Antibody Fv variants against a macro domain-containing protein

The target was a macro domain-containing protein from Gnathostomata, possibly a single domain of it: DISSMNEKITYVKGDLFACPKTDSLAHCISEDCRMGAGIAVLFKKKFGGVQELLNQQKKSGEVAVLKRDGRYIYYLITKKRASHKPTYENLQKSLEAMKSHCLKNGVTDLSMPRQGNPGS

The starting Fv had a heavy chain (HC) and a light chain (LC), each numbered sequentially: VH: EVQLVQSGAEVKKPGESLKISCKGSGYTFTDYQIGWVRQMPGKGLEWMGIIYPRPSDTRYSPSFQGQVTISADKSISTAYLQWSSLKASDTAMYYCARDPLRNSFGYALGYWGQGTLVTVSS VL: QSVLTQPPSVSGAPGQRVTISCTGSSSNIDADTAVHWYQQLPGTAPKLLIYGDDYRPSGVPDRFSGSKSGTSASLAITGLQSEDEADYYCQSFDGSSLGGVFGGGTKLTVL

All structures and binding effects described here were computed, and none was measured.

The first candidate, LC G52Q, was predicted to bind far more weakly than the starting design. LC G52 in CDR-L2 had only grazed target K67, and the variant could not be placed reliably on the target. A glutamine may need more room than this site offers.

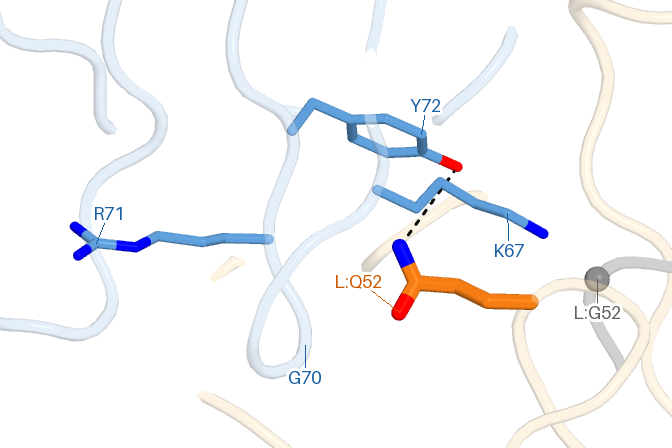
LC G52Q near target K67, G70, R71 and Y72, with the old side chain gray, the new one orange and target residues blue. These views use one predicted model apiece and draw its polar contacts as dashes; a bond that most other predictions lack is treated as absent in the text.

LC D32W ranked lower than the start. The CDR-L1 aspartate had rested against target H101 and hydrogen-bonded through its backbone to target N105. No dependable pose emerged with tryptophan, so the effects of added bulk and lost charge could not be separated.

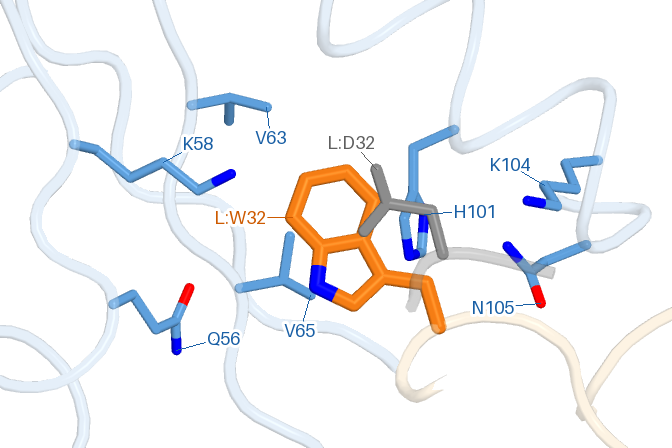
LC D32W, with target residues including H101, K104 and N105.

HC Y107V was expected to be a much weaker binder. This CDR-H3 tyrosine had hydrogen-bonded to the backbone of target L103 and lain across target K104, N105 and G106. The variant's placement was uncertain, but valine has neither the hydroxyl for that bond nor a ring to cover the loop.

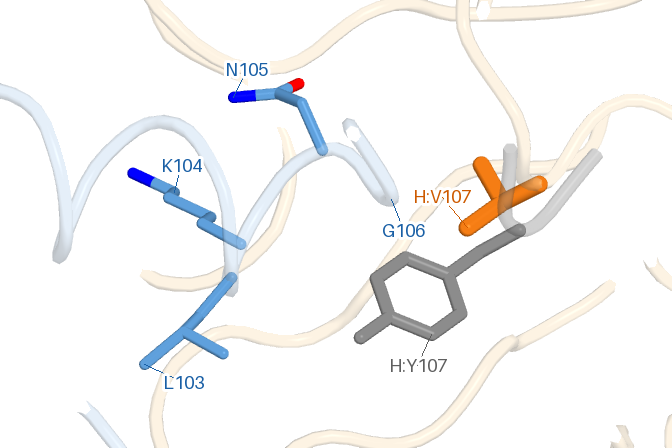
HC Y107V beside target L103, K104, N105 and G106.

LC D30G ranked far below the start. It removed the CDR-L1 carboxylate that had formed a salt bridge with target K104, and the resulting complex was poorly defined. The charge pair probably helped anchor the light chain.

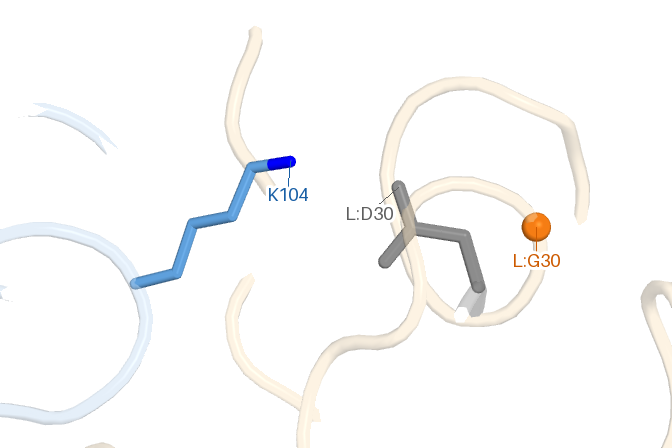
LC D30G laid onto the earlier design's pose, with target K104.

Weaker binding was predicted for HC F105I. The phenylalanine in CDR-H3 had leaned on target K67 and Y72, whose side chains may suit a flat ring better than a branched aliphatic group, although no trustworthy pose was available to confirm this. The starting design remained the running best.

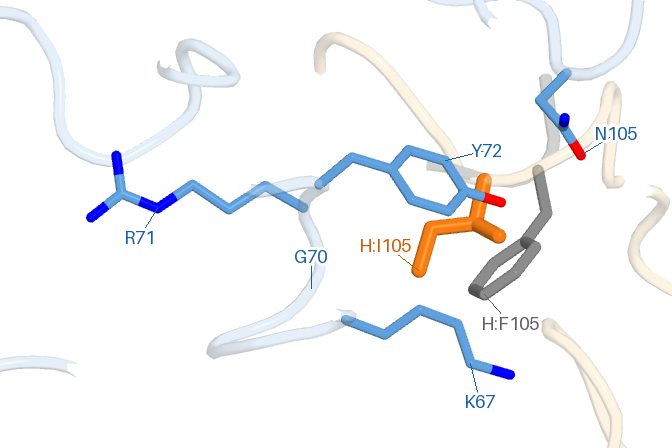
HC F105I, with target residues including K67, Y72 and N105.

HC P55R was predicted to bind more tightly and became the running best. The CDR-H2 proline had made no lasting target contact. Arginine formed a salt bridge with target D109, hydrogen-bonded to the backbone of target T108 and lay against target K8. Nearby, HC Y52 gained a hydrogen bond and packing with target D109, and HC Q33 met target T108, while HC Y107 lost contact with target K104. The network around the acidic residue apparently outweighed the cost of placing a positive charge near target K8.

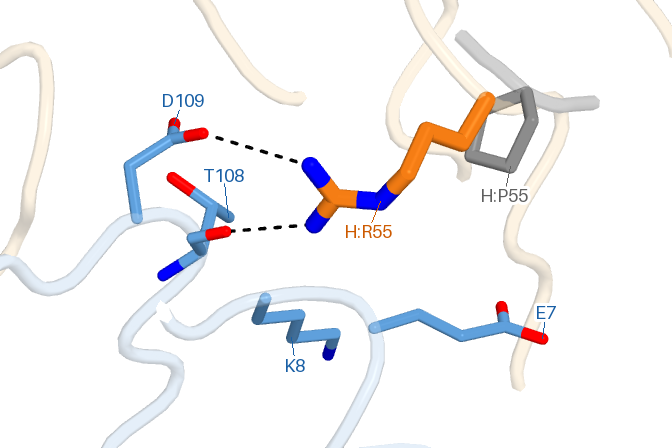
HC P55R with target E7, K8, T108 and D109.

Made on this new background, HC G106A ranked far lower and was dropped. The CDR-H3 glycine had shared a backbone-to-backbone hydrogen bond with target N105, and the alanine variant had no reliable pose. So close an approach may leave little space for a methyl group, or require a backbone shape that favors glycine.

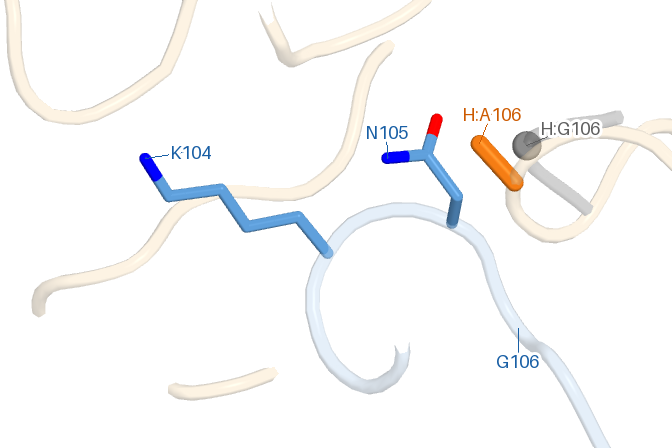
HC G106A beside target K104, N105 and G106.

LC Y55E ranked about level with the running best and was not retained. The CDR-L2 tyrosine had sat against target K67, whereas glutamate only brushed it. The charges were complementary, but no salt bridge formed in this model.

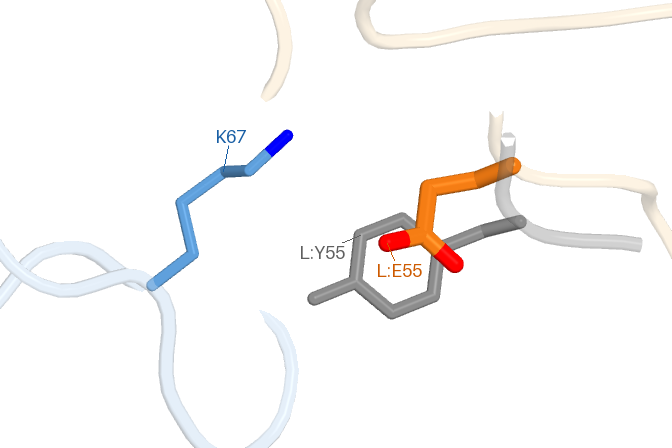
LC Y55E with target K67.

HC S104T left predicted binding essentially unchanged and was set aside. The CDR-H3 serine had made only glancing contact with target Y72, N105 and G106. Threonine hydrogen-bonded to the backbones of target G70 and R71 and packed against target Y72. Meanwhile, HC Y107 regained contact with target K104 but lost its bond to target L103, so gains and losses may have cancelled.

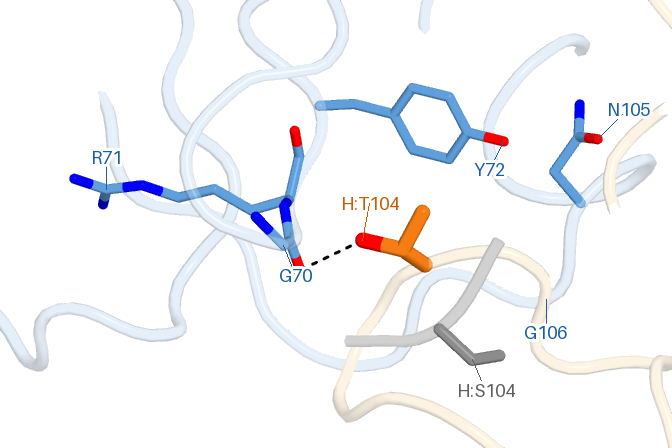
HC S104T, with target residues including G70, R71 and Y72.

LC D32L was expected to be a weaker binder than the running best. Leucine kept both the contact with target H101 and the backbone hydrogen bond to target N105, so the contacts did not explain the decline. Since tryptophan also fared worse here, a negative charge near target K104 may have been useful. The aspartate stayed.

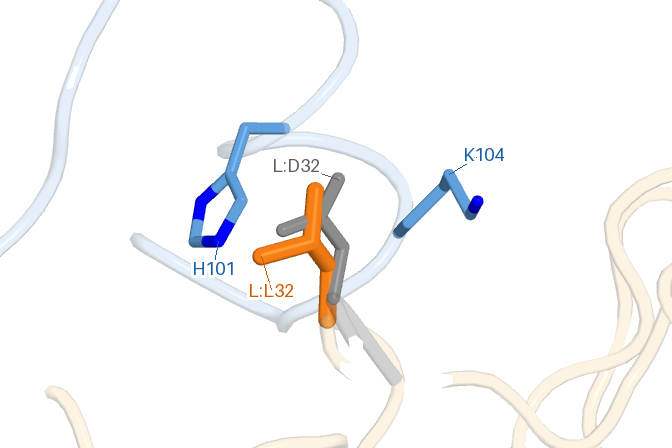
LC D32L near target H101 and K104.

The double mutation HC S104I/LC Y55E ranked higher, and both changes were carried forward. Where serine had scarcely reached the target, isoleucine nestled against target K67, G70, R71 and Y72. The glutamate now replaced tyrosine's packing with a salt bridge to target K67, and HC Y107 recovered contact with target K104. Isoleucine may have helped position target K67 for the charge pair, as LC Y55E alone had made little difference. However, HC S104I was never tested alone, so the gain could be assigned only to the pair.

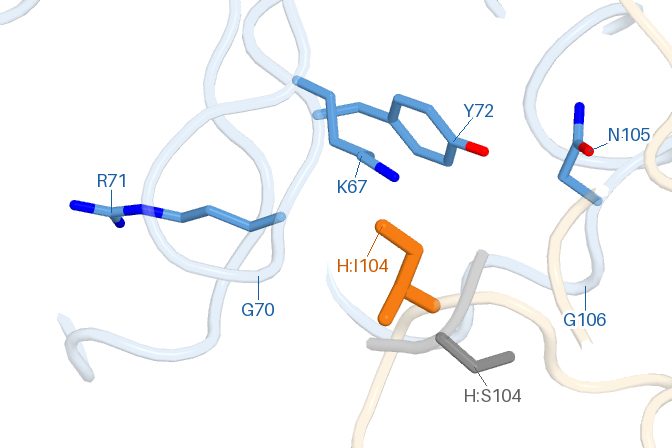
HC S104I, with target residues including K67, G70, R71 and Y72.

HC F105Y was expected to be a stronger binder and became the running best. Phenylalanine's packing against target K67 and its backbone bond to target N105 gave way to a hydrogen bond with target K67. HC Q33 gained a bond to the backbone of target G106, and the HC I104 backbone gained one to target Y72, although HC Y107 lost its bond to target L103 and its contact with target K104. Unlike isoleucine at this position, tyrosine kept the ring and added a polar group, which plausibly suited the lysine.

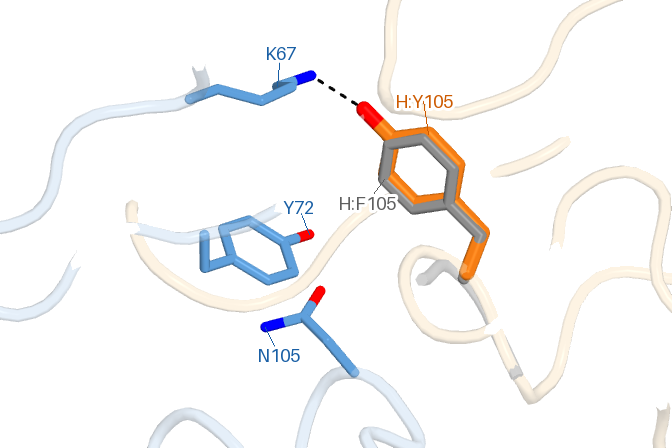
HC F105Y with target K67, Y72 and N105.

HC G106A, tested on the updated running best, was predicted to bind far more weakly. Alanine preserved the backbone bond to target N105 and touched target G106, and HC R54 gained a salt bridge with target D109. These contacts did not account for the loss, but two poor outcomes suggested crowding or backbone strain. Glycine was kept.

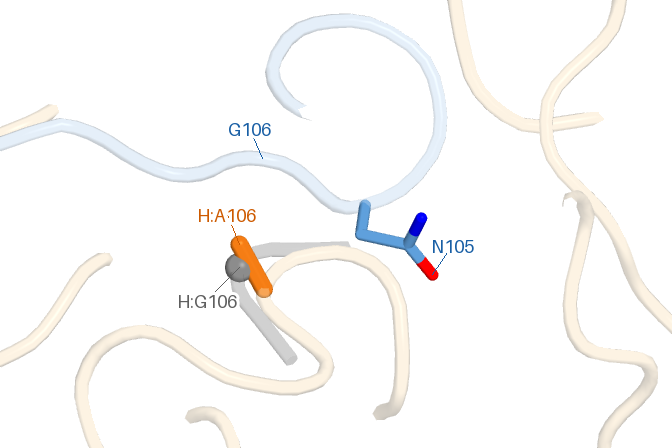
HC G106A beside target N105 and G106.

Tighter binding was predicted for HC Q33V, which was carried forward. The CDR-H1 glutamine had bonded to the backbone of target G106 and rested on target T108, whereas valine only skimmed target M5 and T108. However, HC I50, Y52 and D57 all gained packing against target M5. The benefit was therefore probably indirect, with the smaller, nonpolar side chain letting the methionine settle against CDR-H2.

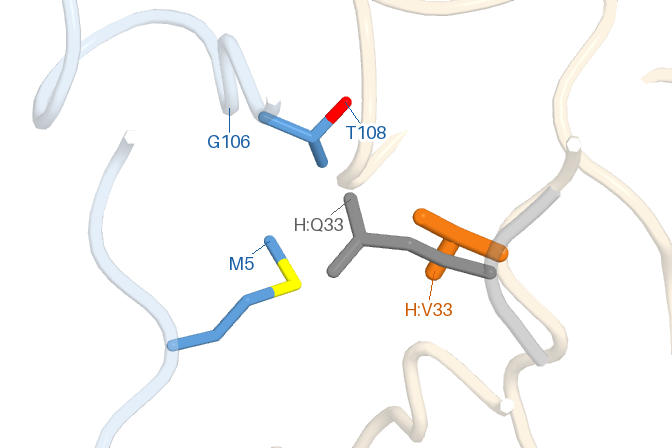
HC Q33V with target M5, G106 and T108.

HC Y107V, made on that design, ranked far lower and was discarded. Tyrosine had spanned target L103 through G106 and bonded to the backbone of target L103, while valine made only faint contact with target K104. Backbone hydrogen bonds from HC G106 to target G106 and from LC A34 to target N105 also disappeared, though HC R59 gained contact with target L103. The tyrosine thus seemed to support neighboring interactions as well as its own.

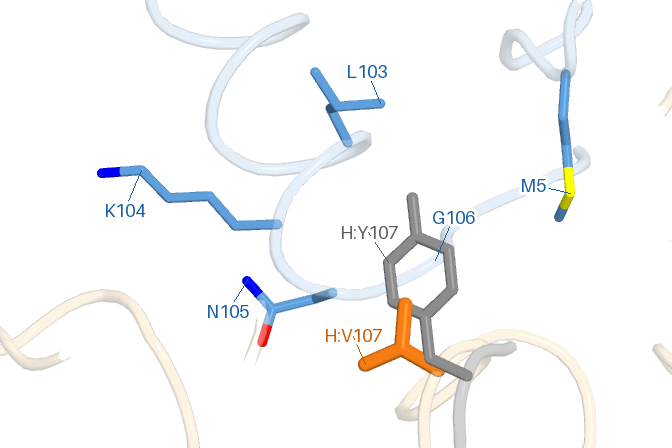
HC Y107V with target M5, L103, K104, N105 and G106.

The best design overall carried HC Q33V/P55R/S104I/F105Y and LC Y55E, ranked far higher than the start and had a confidently predicted interface. Its sequence was: VH: EVQLVQSGAEVKKPGESLKISCKGSGYTFTDYVIGWVRQMPGKGLEWMGIIYPRRSDTRYSPSFQGQVTISADKSISTAYLQWSSLKASDTAMYYCARDPLRNIYGYALGYWGQGTLVTVSS VL: QSVLTQPPSVSGAPGQRVTISCTGSSSNIDADTAVHWYQQLPGTAPKLLIYGDDERPSGVPDRFSGSKSGTSASLAITGLQSEDEADYYCQSFDGSSLGGVFGGGTKLTVL

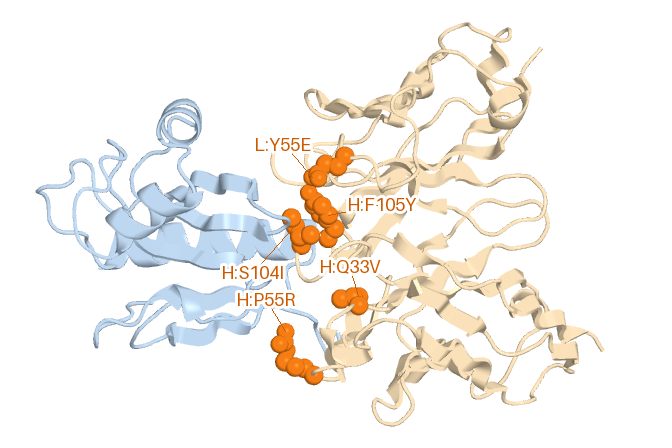
The final complex, with the target pale blue, the binder pale orange and side chains that differ from the start as orange spheres.

Taken together, the predictions favored a binder that engaged three parts of the target. Along target L103 to G106, they favored glycine at HC 106 and tyrosine at HC 107, with aspartates at LC 30 and LC 32, both paired with target K104 in the final model. Around target K67 and Y72, they favored tyrosine at HC 105, isoleucine at HC 104 together with glutamate at LC 55, and glycine at LC 52. Near target T108, D109 and M5, they favored arginine at HC 55 and a small nonpolar valine at HC 33. HC Y52, R102 and N103 also made polar contacts there but were never varied. The changes to avoid, according to the predictions, were adding a side chain at HC 106 or LC 52, replacing the CDR-H3 rings at HC 105 and HC 107 with branched aliphatic groups, and removing either CDR-L1 negative charge.